User: The target is a Toprim domain-containing protein from Archaeoglobi.

Target sequence: MEEEVLRAIEELREKARNGWVILVEGRKDEISLRLLGVDGEFVFFSGIASTAEKLKGKKVVIMTDFDERGIMIEKKLLRVLDSDADTEIKRKIFLYLKKDVTKVEELYKFFLREGYA

Starting minibinder: MKKEEFEKFLDSLNEEQEERFLNVLKRIQKKGGSFKEFSEEIFKALDEMFPPDEEEIIKFLEKQ

The two are predicted to dock like this:
């Protein structure tokens, strides 16, 4: 597994510890990330306007899936968010993994199979 | 528990069990430290989520 992926996971853990909100698409994503040691505040995507309101004034790491829908959600949210948003952690994680896994909910199980969890 | 057993456990959860499991994870993480440092506590919480085999309790009551 690429060291850059492991460093991105650690960066995600650190930001979660430092009050960055983690945006995911659902409960299975939160379970996956918590099993990877990410402890913090999670917000579930519930539509562009609704989610943007929940994230108002907060620093957020966007952790939607690395597929067409998840990237579309990310792009649309970035146009309406008035706060800091990190989109690079997701890219660092999935750029090297996209042949095997593109969904956040599968990330922990992938790490488990590969011997990193 | 073996890794394959834990993966199958995760795949088997229905929506109610997912919510309960997530709440267990949150409680363990609030105690501090990494998830790896509390794996024994996670297994203990899993036993609480799935109580002892109720069939043995029912069999005992039926003999009363």
């Amino acid at each position: 597994m690429e060291e850059e992926v492991l460093r991105a996971i650690e960066e995600l853990r650190e930001k979660a510890r430092n009050g960055w909100v983690i945006l995911v698409e659902g409960r299975k994503d939160e379970i996956s990330l918590r099993l990877l040691g990410v402890d913090g505040e999670f917000v579930f995507f519930s539509g562009i306007a609704s989610t943007a309101e929940k994230l108002k004034g907060k620093k957020v790491v966007i952790m939607t899936d690395f597929d067409e829908r998840g990237i579309m959600i990310e792009k649309k949210l970035l146009r309406v968010l008035d706060s800091d948003a990190d989109t690079e952690i997701k890219r660092k994680i999935f750029l090297y993994l996209k042949k095997d896994v593109t969904k956040v909910e599968e990330l922990y199980k992938f790490f488990l199979r590969e011997g990193y969890a | 528990m073996k890794k394959e057993e834990f993966e199958k456990f995760l795949d088997s959860l229905n929506e109610e069990q997912e919510e309960r499991f997530l709440n267990v994870l949150k409680r363990i993480q609030k105690k501090g430290g990494s998830f790896k440092e509390f794996s024994e506590e996670i297994f203990k919480a899993l036993d609480e989520m799935f109580p002892p085999d109720e069939e043995e309790i029912i069999k005992f009551l039926e003999k009363q």

Expert: All structures and binding outcomes here are computed predictions, not measurements.

User: In the binder's second helix, Glu18 touches target Ile31 and forms a salt bridge with Lys28, while binder Lys26 rests against target Arg34. Tell me what E18Y/K26Q does to affinity.

Expert: It lowers predicted affinity sharply, and the variant has no reliable placement on the target. Losing the salt bridge, adding a bulky ring or replacing the lysine could each contribute.

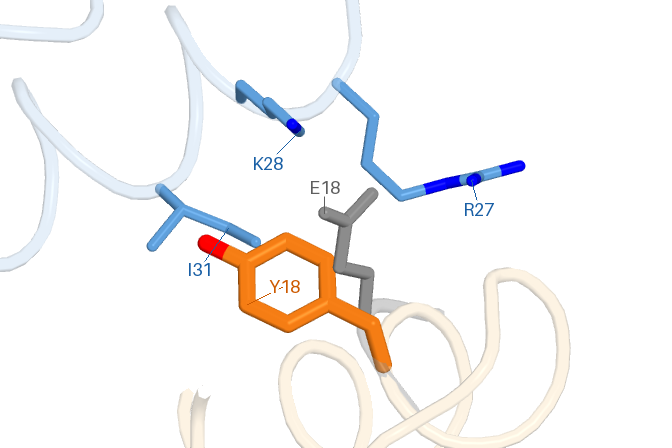
E18Y overlaid on the earlier pose, with the old side chain gray, the new one orange, and target Arg27, Lys28 and Ile31 blue. Throughout, dashed lines are the polar contacts of just the one model drawn; a bond that most other predictions lack is treated as absent in the text.

User: Leu22, in the same binder helix, lies against target Arg27, Glu30 and Ile31. Could L22F cost the binder some of its grip?

Expert: Yes, the modelled grip loosens. Phenylalanine meets the same residues, and contacts even appear elsewhere, including a salt bridge from binder Glu19 to target Arg27. The contacts don't explain the loss, though the ring may be too bulky here.

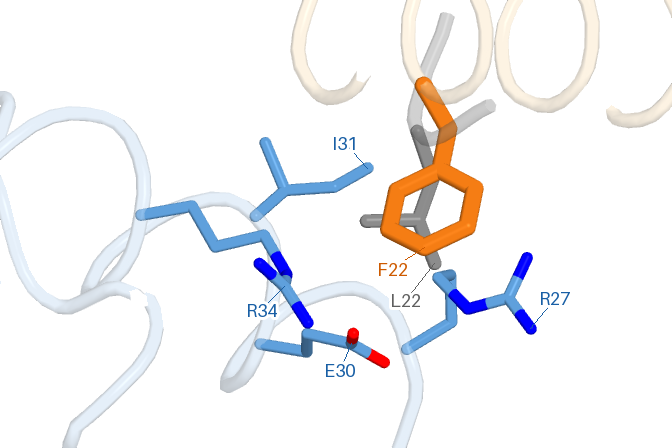
L22F beside target Arg27, Glu30, Ile31 and Arg34.

User: K26Y changes only the binder lysine that leans on target Arg34. Is this variant a weaker or stronger partner?

Expert: Much weaker, the prediction suggests. No dependable bound arrangement emerges, so a rigid aromatic ring may be a poor substitute for the flexible, charged lysine.

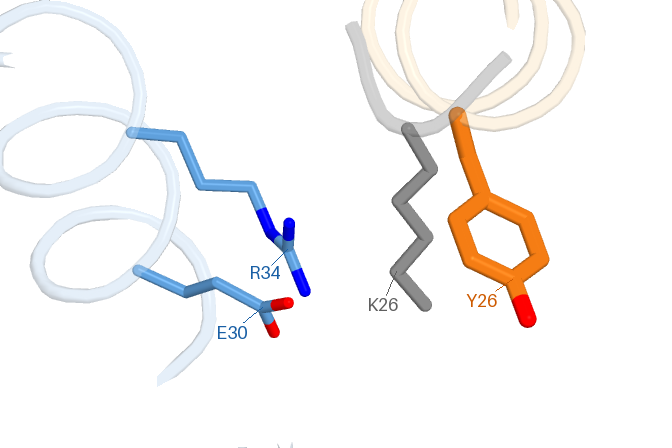
K26Y overlaid on the earlier pose, near target Glu30 and Arg34.

User: Lys3, in the binder's first helix, touches target Leu112. In which direction does K3M push binding?

Expert: Downward, as computed. Methionine reaches target Leu112 and Arg113, but binder Leu10 loses target Tyr108, and binder Lys26 sits close to the like charge of target Arg34. The binder may settle less favorably overall.

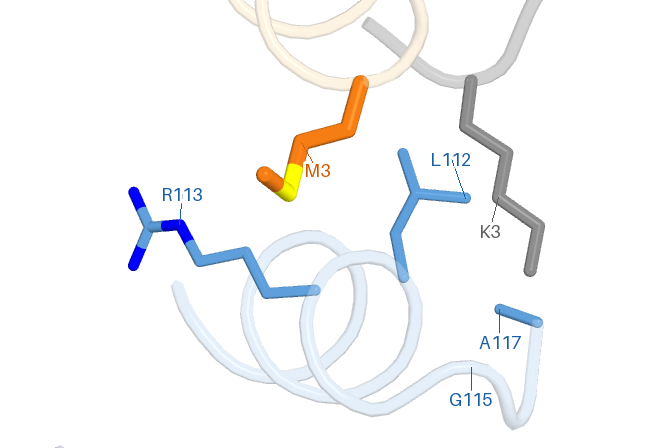
K3M with target Leu112, Arg113, Gly115 and Ala117.

User: Binder Leu25, in the second helix, sits against target Ile31 and Leu35. Tell me if L25W compromises binding.

Expert: Yes, predicted binding is badly compromised, with no trustworthy pose. Leucine probably fits this hydrophobic patch closely, leaving too little room for tryptophan.

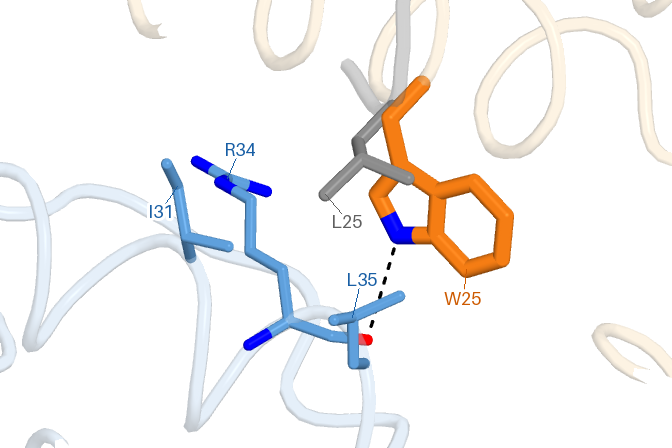
L25W with target Ile31, Arg34 and Leu35.

User: Binder Phe6, in the first helix, contacts target Leu35 and Tyr108, and binder Glu18 pairs with target Lys28. What does F6L/E18S do to affinity?

Expert: It raises predicted affinity, and this variant replaces the starting design as the current lead. Binder Leu6 touches target Tyr108 and Leu112, while binder Ser18 meets target Arg27. The old salt bridge is gone, but binder Glu15 forms one with target Arg27, and binder Leu13 gains a backbone hydrogen bond to target Lys28. Smaller side chains may let the helices settle better, though neither mutation can be credited alone.

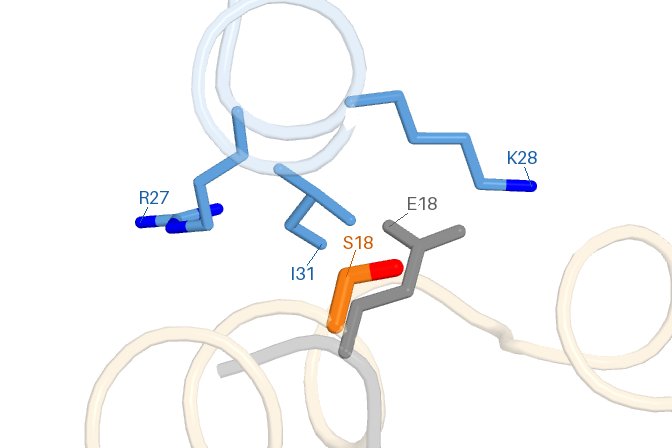
E18S with target Arg27, Lys28 and Ile31.

User: That Leu13, bonded to target Lys28, sits in a binder loop. Could L13Q loosen the grip?

Expert: Yes, it is expected to loosen. Glutamine keeps the backbone bond and also rests against Lys28, but binder Glu7 loses its packing against target Arg113. Leucine may help hold the loop and first helix in position.

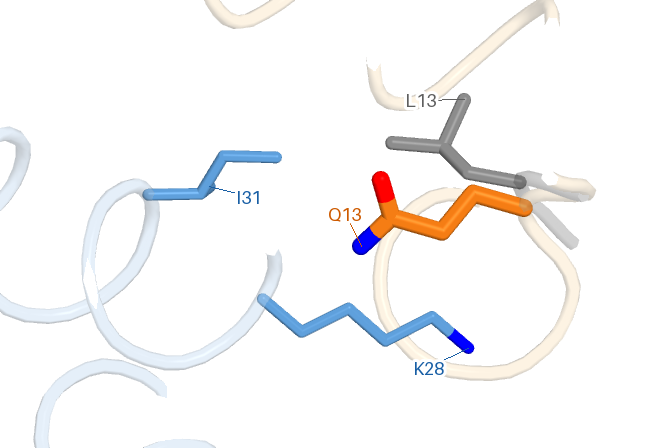
L13Q near target Lys28 and Ile31.

User: Phe35, in the binder's third helix, covers target Leu36 and Gly37. Is the F35Y variant a weaker or stronger partner?

Expert: Apparently neither, by prediction, so the current lead keeps phenylalanine. Tyrosine retains those contacts and adds a hydrogen bond to the backbone of target Leu35. That bond may only repay the cost of taking the hydroxyl out of water.

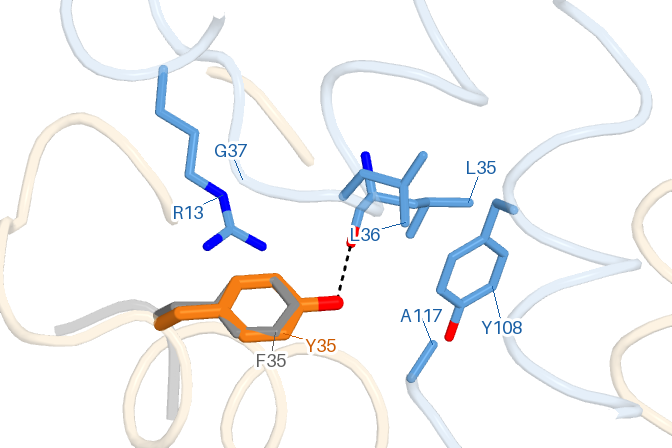
F35Y among target Arg13, Leu35, Leu36, Gly37, Tyr108 and Ala117.

User: Binder Leu6 touches target Tyr108 and Leu112. In which direction does L6V push binding?

Expert: Nowhere much; modelled binding stays about level, and leucine is retained. Valine keeps Leu112 but loses Tyr108, suggesting that this position's contact with the tyrosine is dispensable.

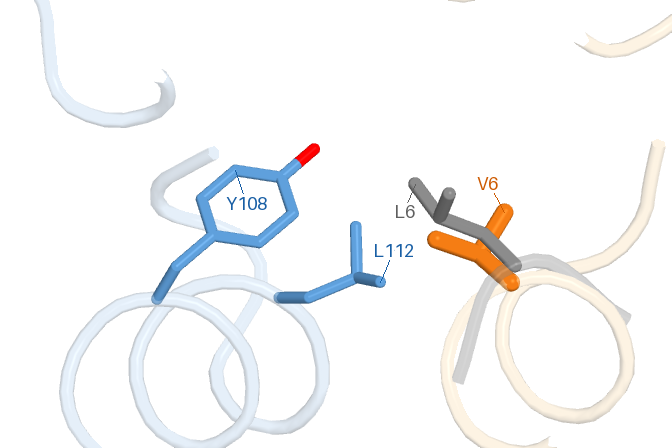
L6V with target Tyr108 and Leu112.

User: Back to binder Phe35, over target Leu36 and Gly37. Tell me if F35L compromises binding.

Expert: Yes, computed binding suffers. The new leucine loses those contacts and only grazes target Arg34 and Leu35. Since tyrosine is tolerated, this position seems to need an aromatic ring's reach and flat face.

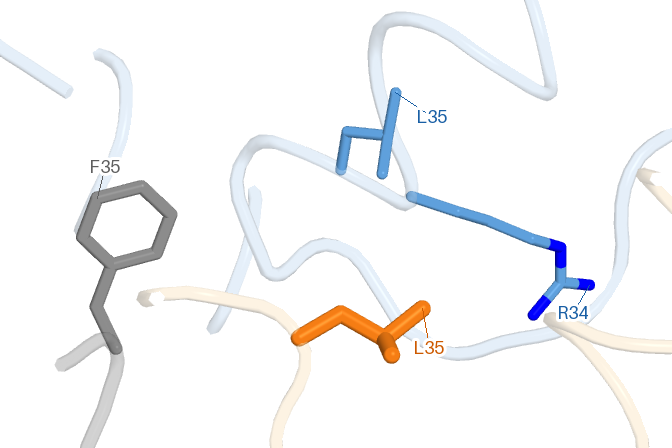
F35L near target Arg34 and Leu35, with the old binder overlaid on the new pose.

User: Binder Leu10, in the first helix, contacts target Leu35, Tyr108 and Lys109, while binder Glu19, in the second, touches target Arg27. Tell me what L10R/E19N does to affinity.

Expert: It lowers predicted affinity greatly, leaving no convincing bound structure. Putting arginine's charge against hydrophobic residues and beside a lysine is a plausible cause, but E19N may also contribute.

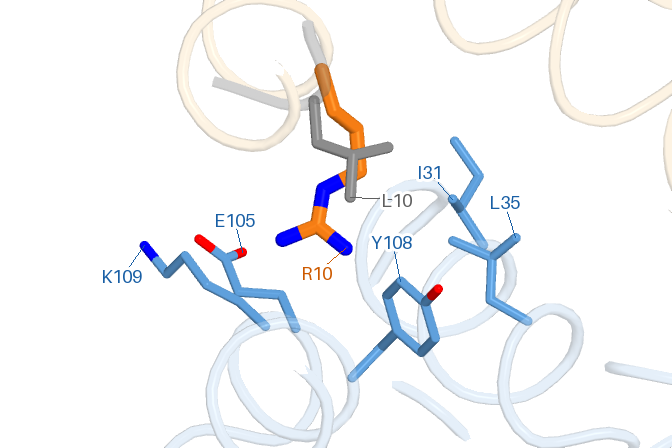
L10R with target Ile31, Leu35, Glu105, Tyr108 and Lys109.

User: Ile42, in the binder's third helix, also touches target Leu35. Could I42Y cost some grip?

Expert: Yes, the modelled grip loosens. Tyrosine finds no lasting contact, binder Phe35 loses target Leu36 and Gly37, and binder Phe38 loses target Arg34. The larger side chain probably displaces the third helix.

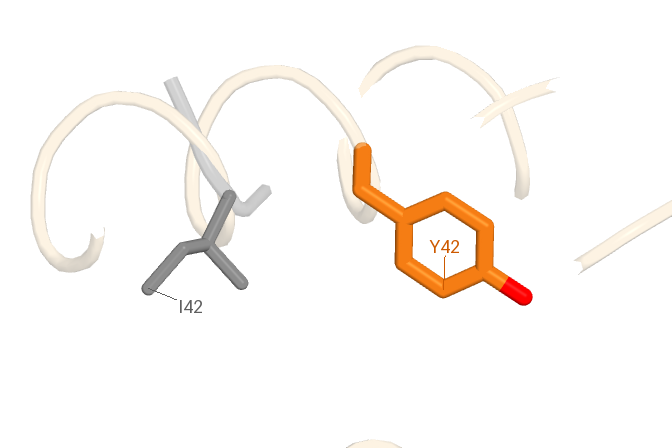
I42Y with the old binder overlaid on the new pose and no target residue close enough to draw.

User: Binder Phe21, in the second helix, lies against target Ile31 and Leu35. Is the F21Y variant a weaker or stronger partner?

Expert: Far weaker, it appears from the prediction. Tyrosine keeps Ile31 but loses Leu35. The added hydroxyl, tolerated at binder position 35, probably lands here in hydrophobic surroundings with no hydrogen-bonding partner.

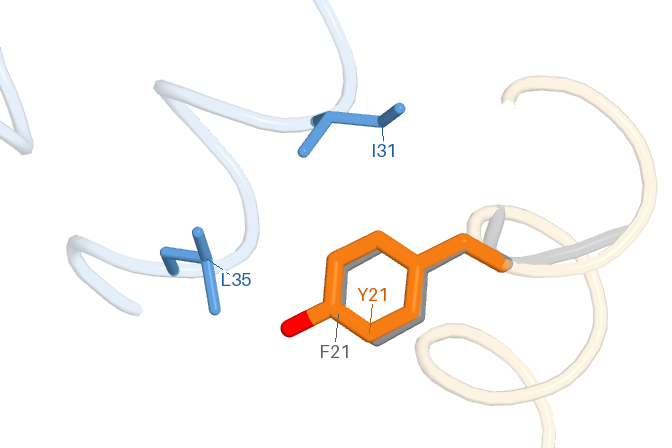
F21Y with target Ile31 and Leu35.

User: Binder Leu22 meets target Arg27, Glu30 and Ile31, and binder Phe38, in the third helix, meets target Arg34 and Leu35. In which direction does L22Y/F38M push binding?

Expert: Steeply downward in the prediction, and the binder cannot be placed with confidence. That fits the earlier setback with a ring at position 22, although losing the ring at 38 may matter too.

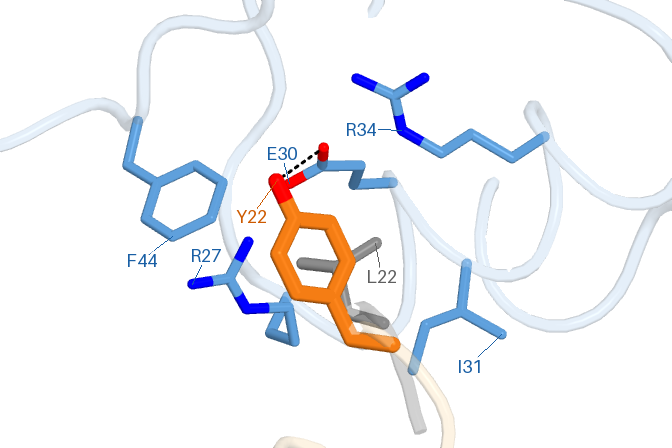
L22Y with target Arg27, Glu30, Ile31, Arg34 and Phe44.

User: Binder Lys26 rests against target Arg34, bringing positive charges together. Tell me if K26L compromises binding.

Expert: Yes, predicted binding weakens. Leucine keeps the contact and removes the apparent repulsion, so the contacts don't explain it. Lysine's charge may help in some less direct way.

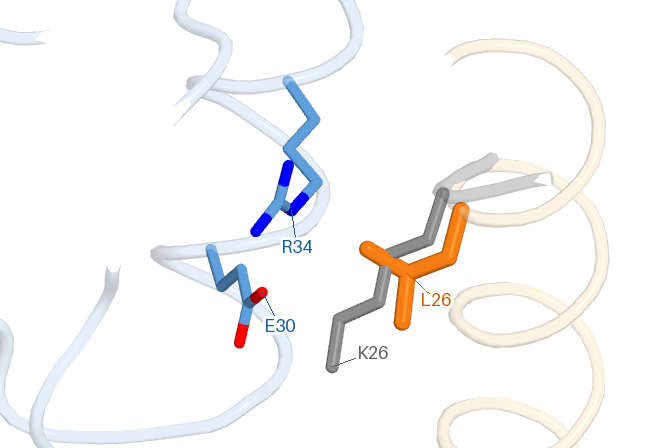
K26L near target Glu30 and Arg34.

User: Return to binder Leu22, against target Arg27, Glu30 and Ile31. What does L22V do to affinity?

Expert: It raises computed affinity, so L22V joins F6L/E18S in the current lead. Valine keeps the same partners, and binder Leu10 gains a backbone hydrogen bond to target Lys28. Given how the aromatic variants fare, a compact side chain probably lets the binder sit better against this target helix.

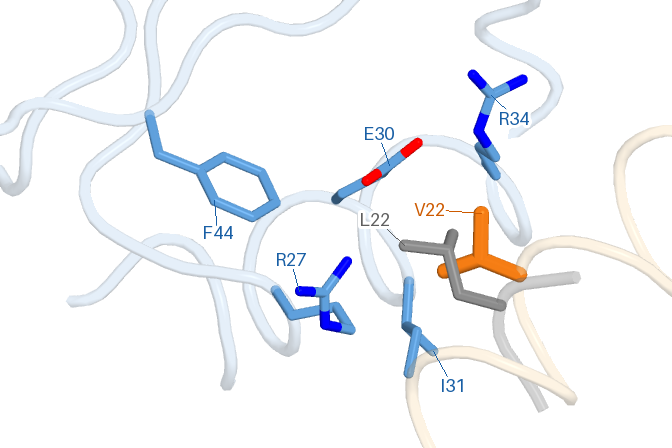
L22V with target Arg27, Glu30, Ile31, Arg34 and Phe44.

User: Binder Phe38 now spans target Arg34, Leu35 and Gly37. Could F38T cost the binder some grip?

Expert: Yes, the predicted grip slackens. Threonine makes no persistent contact with the target, probably because it is too short to reach the surface the ring covers.

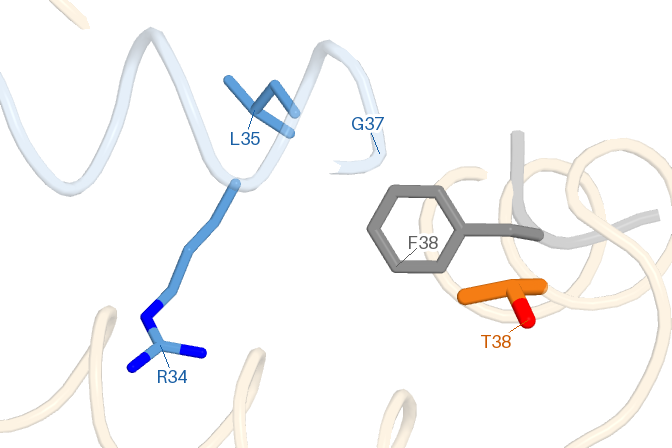
F38T with target Arg34, Leu35 and Gly37.

User: Its neighbor in the third helix, binder Ser39, has no consistent contact with the target. Is the S39Q variant a weaker or stronger partner?

Expert: Stronger, according to the prediction, and it becomes the current lead. Glutamine hydrogen-bonds to the backbone of target Leu35 and to target Tyr108, also resting against that tyrosine. Binder Phe35 gains contact with target Ala117. The longer side chain seems to carry its amide to polar partners that serine cannot reach.

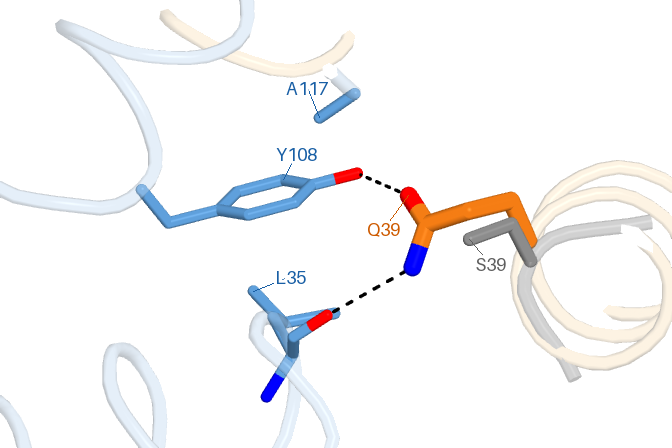
S39Q with target Leu35, Tyr108 and Ala117.

User: Which design is best overall?

Expert: The one carrying F6L/E18S/L22V/S39Q. It is predicted to bind far better than the starting design, with a confidently modelled interface.

Final sequence: MKKEELEKFLDSLNEEQSERFVNVLKRIQKKGGSFKEFQEEIFKALDEMFPPDEEEIIKFLEKQ

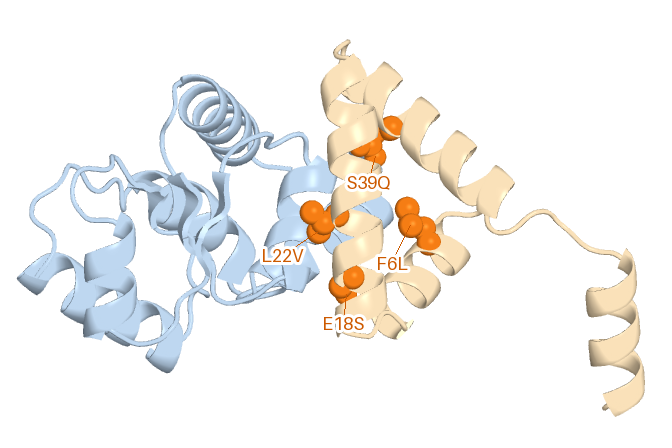
The whole final complex, with the target pale blue, the binder pale orange and the side chains that differ from the start as orange spheres.

User: What does this target want from a binder?

Expert: The predictions favor a close hydrophobic fit around target Ile31 and Leu35, supplied by binder Leu10, Phe21, Leu25, Phe38 and Ile42. Binder position 22 does best with compact valine, while positions 35 and 38 favor aromatic rings that reach the target loop at Gly37. Binder position 6 accepts leucine or valine against target Leu112; the gain with Leu6 and Ser18 is established only for the pair.

Around that core, they favor polar side chains long enough to reach their partners. Binder Gln39 bonds to target Tyr108 and the Leu35 backbone, and binder Gln29 to target Arg34 and the Val38 backbone. Binder Glu7, Asp11 and Glu15 form salt bridges with target Arg113, Lys109 and Arg27, respectively, although no variant tests these acids or Gln29.

The predictions also favor keeping binder Lys3, Leu13 and Lys26. In the binder, they argue against bulky rings at 22, 25, 26 and 42, a hydroxyl on the ring at 21, and smaller replacements for the rings at 35 and 38.